# Tuning a nanobody against a bacterial anti-sigma factor antagonist

The starting design is a nanobody that lies across a mostly helical face of its target, a bacterial anti-sigma factor antagonist.

Target sequence: MDIQIEYRTPYMVVYLSGEVDLHSSPSAREVILDCMKKKMPLLVDLSGVSYMDSSGVASLVEGYQAARKQSLDFALVAVAQSAMNVLKLARLDKVFPIHASLDDVV

Starting binder: EVQLVESGGGLVQPGGSLTLSCAASGFTFSGNFTAWYRQAPGKKRELVAYIFDGSGIDYMKSVKGRFTISRDNAKNSVYLQMNSLRAEDTAVYYCAALNTGAAKFYWGQGTLVTVSS

Computed backbone of the complex, before any changes:
Amino acid sequence: MDIQIEYRTPYMVVYLSGEVDLHSSPSAREVILDCMKKKMPLLVDLSGVSYMDSSGVASLVEGYQAARKQSLDFALVAVAQSAMNVLKLARLDKVFPIHASLDDVV
Amino acid sequence: EVQLVESGGGLVQPGGSLTLSCAASGFTFSGNFTAWYRQAPGKKRELVAYIFDGSGIDYMKSVKGRFTISRDNAKNSVYLQMNSLRAEDTAVYYCAALNTGAAKFYWGQGTLVTVSS
Repeated sequence: MDIQIEYRTPYMVVYLSGEVDLHSSPSAREVILDCMKKKMPLLVDLSGVSYMDSSGVASLVEGYQAARKQSLDFALVAVAQSAMNVLKLARLDKVFPIHASLDDVV
Repeated sequence: EVQLVESGGGLVQPGGSLTLSCAASGFTFSGNFTAWYRQAPGKKRELVAYIFDGSGIDYMKSVKGRFTISRDNAKNSVYLQMNSLRAEDTAVYYCAALNTGAAKFYWGQGTLVTVSS
């Protein structure tokens, strides 16, 4: 799994690509929570995600909760079908703010 | 109102075993993501094992074959059986759960496991 970070003021944008599973989700969790420590609103781009399981979903939920505690925006962007399927199974597709593209937000 | 309470931690010799327990109040484990995390001194918190009815059970690579996660729905409890313990397993272990349908993640206070001769 690869992680890229981009600043698009006022947002931090985190791009996740590849498989977000039990082995890789700790790295994603770390990056997301570190972004929340910087007190910036966060967008997580999931367009490059080829696979996601419940461990990946848990990492996103942790980030969402951290953002809410600080009154910061947290949203998902360009969610690939593989990730969307898992979000729907967890019934989180109606809980997370989700945008079709980064251009819809910035 | 939701509480997750871990127990079963302690001091154990290398090669020994411990069973960690997590009991929930105000929350039902069945049908929800349930996991054990750990945080070793000077390390970041890491996912050790999880159970989720739709996705099954899985383990981090270093504990697979030694640790077993299980759930007792009648007692609303989740367990981590830890066998063949090693010094690197020394950590505070946290029970955690995700409330499906409402992005709400709950944590226990943690229970300390020390593996030392």

All structures and binding outcomes here are computed, with no experiment behind them. Numbering runs sequentially along each chain, not by an antibody scheme.

The binder's CDR1 and CDR2 loops, helped by framework Leu47, cover target Leu22 and the stretch from Asp53 to Ala58. CDR3 reaches target Val61, Glu62, Tyr64, Gln65, Ala90 and Val95, while binder Lys44 forms a salt bridge with target Glu30. Each variant is made from the best design so far, the incumbent, and compared with it.

## F33I and K104W

Q: Binder Phe33 rests on target Ser54, Ser55 and Ala58, and Lys104 grazes target Val61 and Gln65. Do F33I and K104W make the predicted association less stable?

A: No, it becomes more stable, and both replacements are kept. Ile33 meets target Ser54 and Val57, and Trp104 lies against target Gln65, Arg68 and Lys69. A broad ring plausibly suits those long side chains, though either replacement could be responsible.

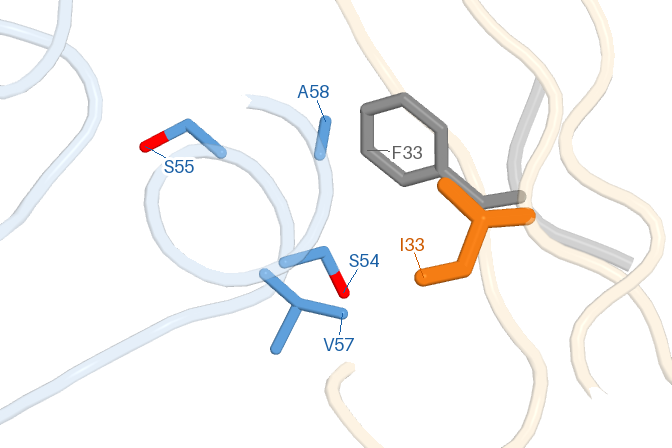
F33I beside target Ser54, Ser55, Val57 and Ala58, with the old side chain gray, the new orange and the target blue. Here and below, any dashes link polar atoms that lie close in one sampled model; the text counts only contacts that most of the models share.

## F52L and F105H

Q: Binder Phe52 contacts target Leu89 and Ala90, and Phe105 covers target Ala58 and Glu62. Is predicted binding worse or better with F52L and F105H?

A: Much worse. No reliable pose emerges, so lost nonpolar packing is only a possible cause.

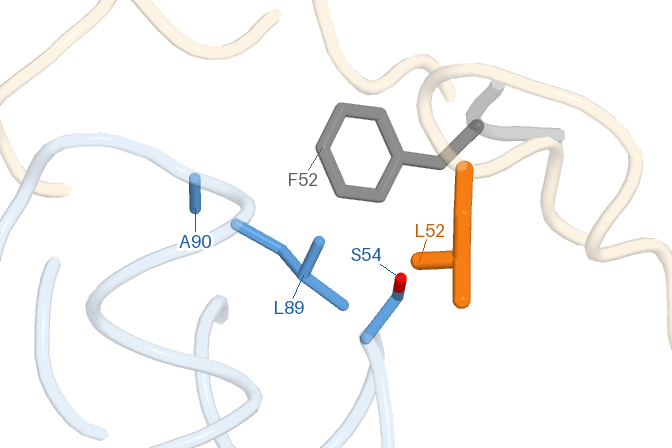
F52L overlaid on the incumbent's pose, near target Ser54, Leu89 and Ala90.

## G101D and F105I

Q: Binder Gly101 skims target Ala90, Arg91 and Val95, and Phe105 covers target Ala58 and Glu62. Where does the G101D, F105I variant stand against the incumbent in predicted binding?

A: Ahead, and both replacements carry forward. Asp101 forms a salt bridge with target Arg91, while Ile105 retains contact with target Glu62 and a backbone hydrogen bond to Gln65. Charge pairing, a better fit at 105, or both may help.

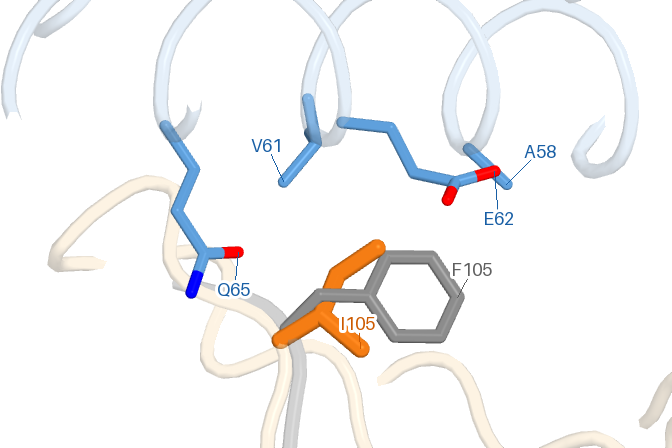
F105I beside target Ala58, Val61, Glu62 and Gln65.

## T100L and W104Q

Q: Binder Thr100 hydrogen-bonds to target Arg91 and the Ala90 backbone, and Trp104 covers target Gln65, Arg68 and Lys69. Do T100L and W104Q make the modelled association less stable?

A: Yes, far less stable. Leu100 still touches target Ala90 and Leu92 but has no hydroxyl for those bonds, and Gln104 hardly reaches the target. Both losses probably matter.

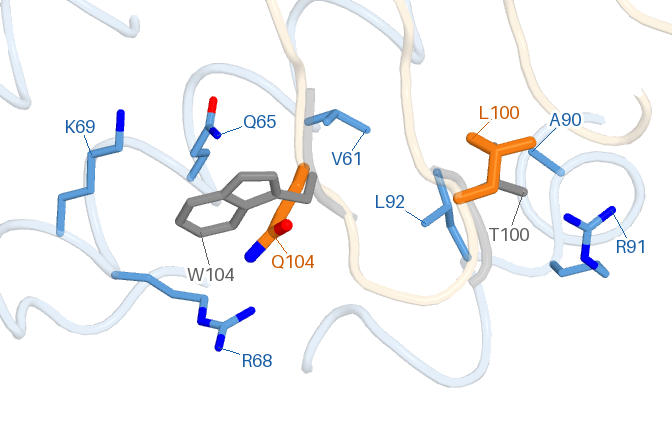
T100L and W104Q with target Gln65, Arg68, Lys69, Ala90 and Arg91.

## Y50H and D101W

Q: Binder Tyr50 sits on target Leu22 and Asp53 through Ser55, hydrogen-bonding to Asp53, while Asp101 pairs with target Arg91. Is computed binding worse or better with Y50H and D101W?

A: Far worse. His50 touches target Leu22 and bonds to Ser54, but seems too short to reach Asp53. Trp101 leans on target Arg91 without pairing with its charge.

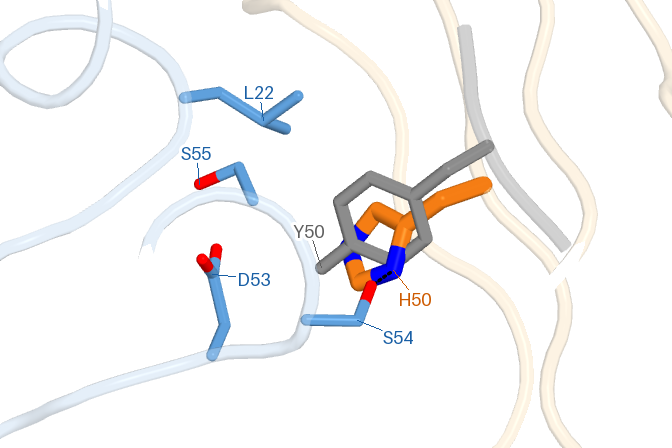
Y50H beside target Leu22, Asp53, Ser54 and Ser55.

## L98V and A102D

Q: Binder Leu98 touches target Ala58 and Val61, and the Ala102 backbone bonds to target Arg68. Where do L98V and A102D place predicted binding relative to the incumbent?

A: Ahead, making this the new incumbent. Both positions keep their contacts, and binder Asp101 loses its salt bridge, so the contacts do not explain the gain.

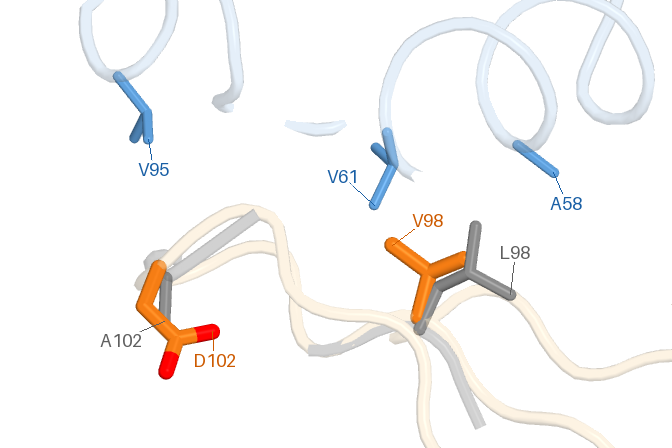
L98V and A102D with target Ala58, Val61 and Val95.

## D102Y and A103Q

Q: Binder Asp102 and Ala103 make backbone hydrogen bonds to target Arg68, and Ala103 touches target Tyr64. Do D102Y and A103Q make the predicted association less stable?

A: Yes, by a wide margin, and the binder's placement becomes uncertain. Larger side chains may disturb this part of CDR3.

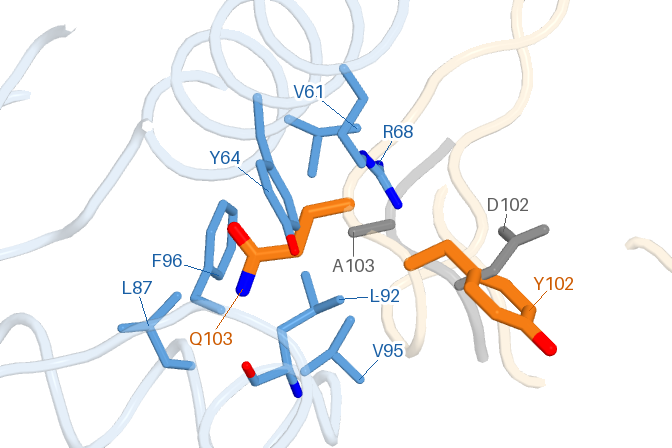
D102Y and A103Q overlaid on the incumbent's pose, near target Tyr64, Arg68 and Val95.

## D58R and T100A

Q: Binder Asp58 lies near the like-charged target Asp53, and Thr100 bonds to target Ala90 and Arg91. Is modelled binding worse or better with D58R and T100A?

A: Much worse. Arg58 only brushes the target, forming no salt bridge, and Ala100 merely touches target Arg91. Losing the threonine's hydrogen bonds may outweigh any relief from repulsion.

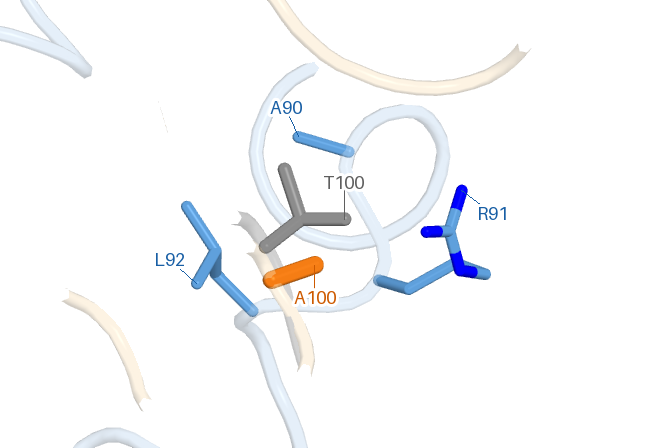
T100A beside target Ala90, Arg91 and Leu92.

## I33G and I105H

Q: Binder Ile33 contacts target Ser54 and Val57, and Ile105 rests on target Glu62. Where does the I33G, I105H variant stand in predicted binding?

A: Far behind the incumbent, with no dependable pose. Glycine removes a side chain and histidine adds polarity, so packing may suffer at both sites.

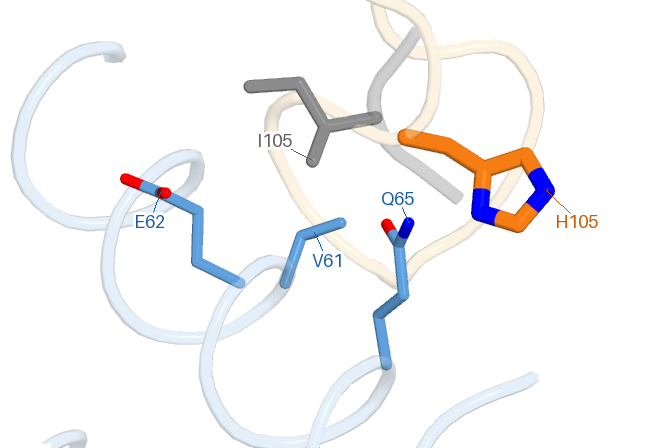
I105H overlaid on the incumbent's pose, near target Val61, Glu62 and Gln65.

## F52S and V98F

Q: Binder Phe52 covers target Leu89 and Ala90, and Val98 meets target Ala58 and Val61. Do F52S and V98F make the computed association less stable?

A: Yes, greatly, and no pose can be trusted. Serine may leave a nonpolar patch uncovered, while phenylalanine may crowd the target helix.

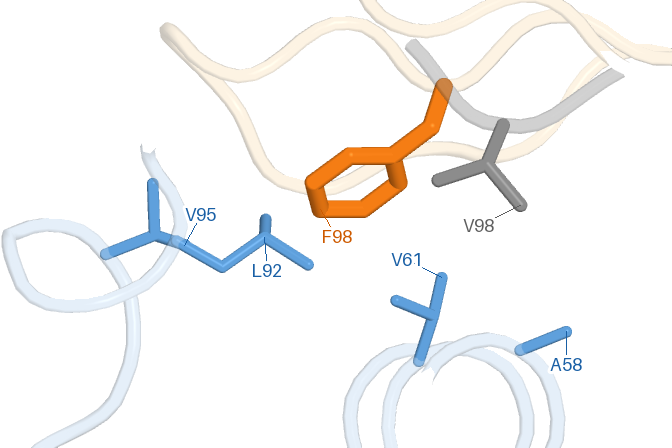
V98F beside target Ala58, Val61, Leu92 and Val95.

## N32W and W104S

Q: Binder Asn32 grazes target Arg91, and Trp104 spans target Gln65, Arg68 and Lys69. Is predicted binding worse or better with N32W and W104S?

A: Far worse. Trp32 finds no lasting partner, and Ser104 scarcely meets the target. Binder Ala103 and Ile105 also lose their backbone hydrogen bonds, suggesting that Trp104 helps seat its neighbours.

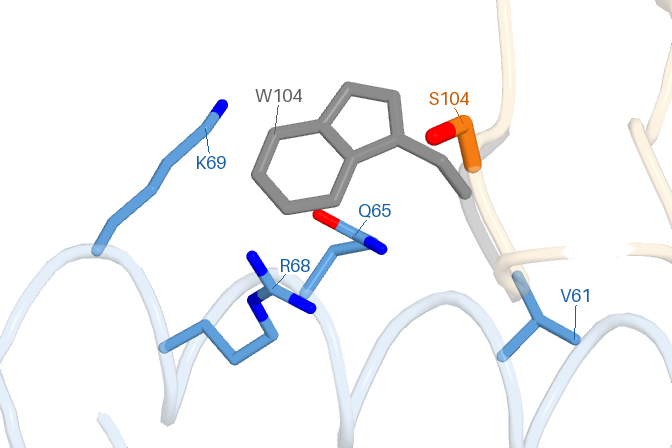
W104S beside target Val61, Gln65, Arg68 and Lys69.

## V98L and W104K

Q: Binder Val98 touches target Ala58 and Val61, and Trp104 covers target Gln65, Arg68 and Lys69. Where do V98L and W104K, both reversions to starting residues, leave modelled binding?

A: Behind the incumbent. Leu98 keeps only target Val61, and Lys104 only target Gln65. Lysine probably makes a poorer partner than tryptophan for this positively charged patch.

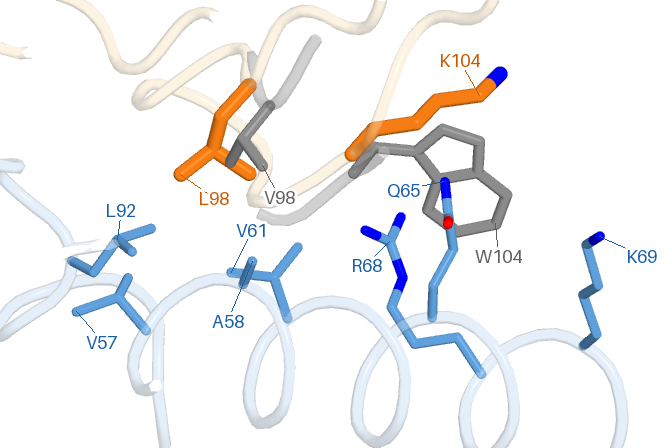
V98L and W104K with target Ala58, Val61, Gln65, Arg68 and Lys69.

## Y50K and D101L

Q: Binder Tyr50 covers target Leu22 and Asp53 through Ser55, while Asp101 now just skims target Arg91 and Val95. Do Y50K and D101L make the predicted association less stable?

A: Yes, much less stable. Lys50 forms a salt bridge with target Asp53 and a hydrogen bond to Ser54, and Leu101 holds no consistent contact. Charge pairing may be a poor substitute for the ring's packing.

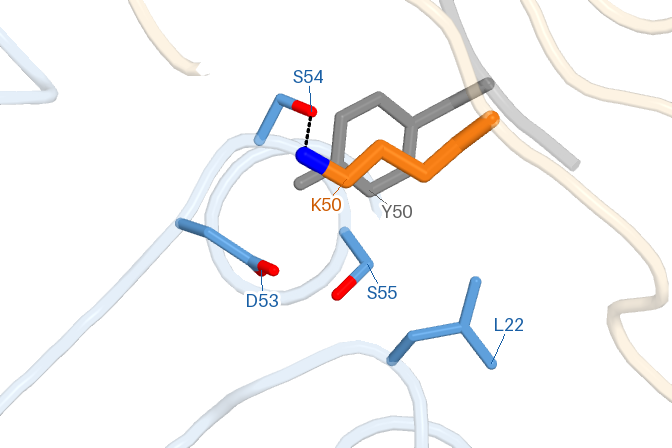
Y50K beside target Leu22, Asp53, Ser54 and Ser55.

## I33R and Y59V

Q: Binder Ile33 meets target Ser54 and Val57, and Tyr59 brushes target Leu22. Is computed binding worse or better with I33R and Y59V?

A: Much worse. Arg33 hydrogen-bonds to target Ser54 and Ser55, and Val59 stays peripheral. Binder Leu47, Tyr50 and Thr100 each lose some packing, so the long arginine may be unsettling its surroundings.

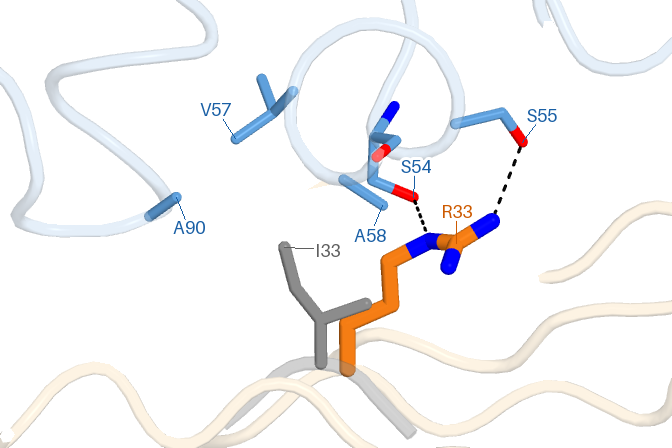
I33R beside target Ser54, Ser55, Val57 and Ala58.

## G54N and A103L

Q: Binder Gly54 grazes target Leu89, while Ala103 touches target Tyr64 and bonds through its backbone to target Arg68. Where does the G54N, A103L variant stand in predicted binding?

A: Behind the incumbent. Asn54 has no steady partner. Leu103 adds contacts with target Leu92, Val95 and Phe96 but loses the backbone bond, perhaps because its bulk shifts the loop.

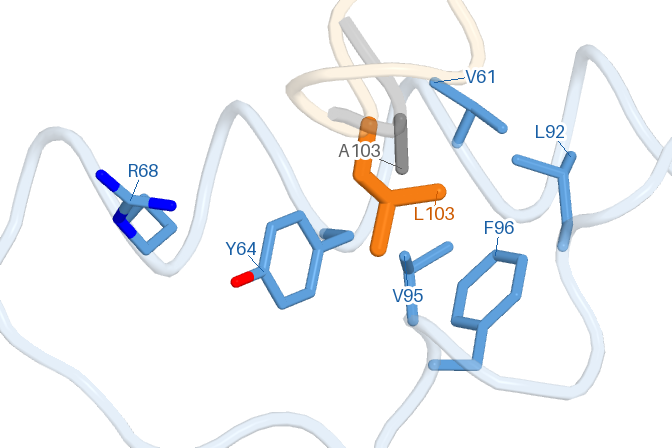
A103L beside target Tyr64, Arg68, Leu92, Val95 and Phe96.

## D102N and A103K

Q: The backbones of binder Asp102 and Ala103 both hold target Arg68. Do D102N and A103K make the modelled association less stable?

A: Yes, far less stable. Lys103 reaches target Val95 and Phe96, and Asn102 skims target Tyr64, but both bonds to Arg68 disappear. Extra bulk and a more positive loop may each work against that arginine.

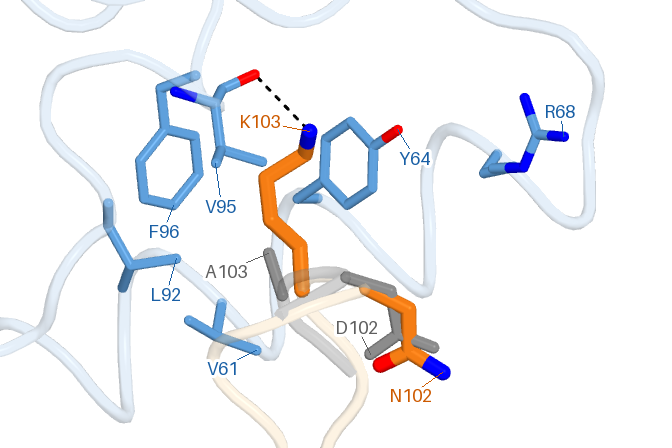
D102N and A103K with target Tyr64, Arg68, Val95 and Phe96.

## D102Y and I105T

Q: Binder Asp102 bonds through its backbone to target Arg68, and Ile105 engages target Glu62 and Gln65. Is predicted binding worse or better with D102Y and I105T?

A: Far worse, with no reliable pose to explain why. Both variants containing Tyr102 behave this way, which casts suspicion on it without isolating it.

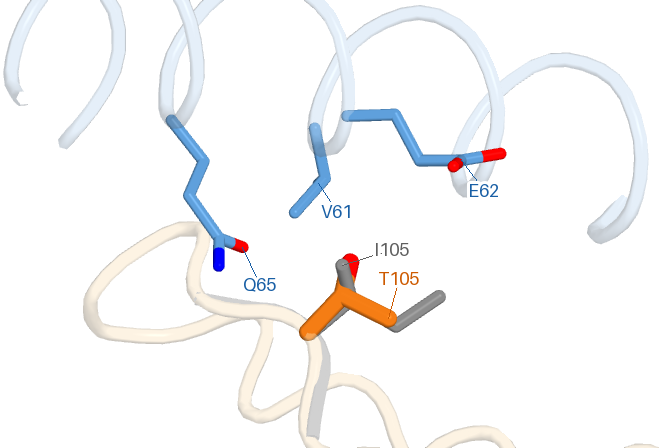
I105T overlaid on the incumbent's pose, near target Val61, Glu62 and Gln65.

## W104A and I105F

Q: Binder Trp104 lies on target Gln65, Arg68 and Lys69, and Ile105 on target Glu62. Where does the W104A, I105F variant stand in computed binding?

A: Far behind the incumbent. Phe105 covers target Ala58, Val61 and Glu62, but Ala104 makes almost no contact, and the backbone bonds to target Arg68 vanish. This again suggests that the tryptophan steadies the loop.

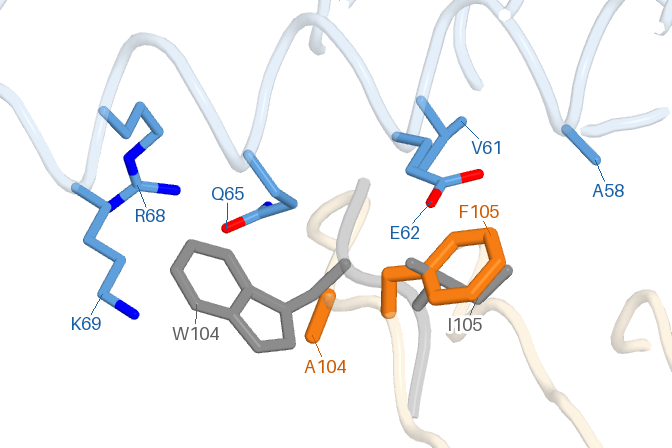
W104A and I105F with target Ala58, Glu62, Gln65, Arg68 and Lys69.

## The resulting design

The best design carries F33I, L98V, G101D, A102D, K104W and F105I. It is predicted to bind far better than the start, with a confidently modelled interface.

Final binder: EVQLVESGGGLVQPGGSLTLSCAASGFTFSGNITAWYRQAPGKKRELVAYIFDGSGIDYMKSVKGRFTISRDNAKNSVYLQMNSLRAEDTAVYYCAAVNTDDAWIYWGQGTLVTVSS

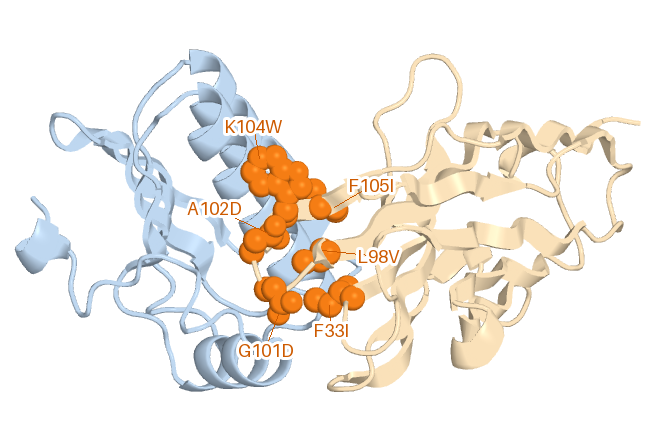
The whole final complex, with the target pale blue, the binder pale orange and side chains that differ from the start as orange spheres.

## What this target wants from a binder

Because replacements come in pairs, single-position preferences are inferences. In binder CDR3, the predictions favor tryptophan at 104 against target Gln65, Arg68 and Lys69, and threonine at 100 for hydrogen bonds to target Ala90 and Arg91. They also favor aspartate at 102 and a small alanine at 103, whose backbones hold target Arg68, with compact, branched nonpolar side chains at 98 and 105.

Elsewhere on the binder, they favor isoleucine at 33 against target Ser54 and Val57, tyrosine at 50 to cover target Leu22 and bond to Asp53, and phenylalanine at 52 over target Leu89 and Ala90.

The predictions disfavor shrinking the aromatic residues at 50, 52 and 104, enlarging 103, and placing long positive side chains at 33 or 50. A new hydrogen bond or salt bridge is not expected to help when it costs the surrounding packing.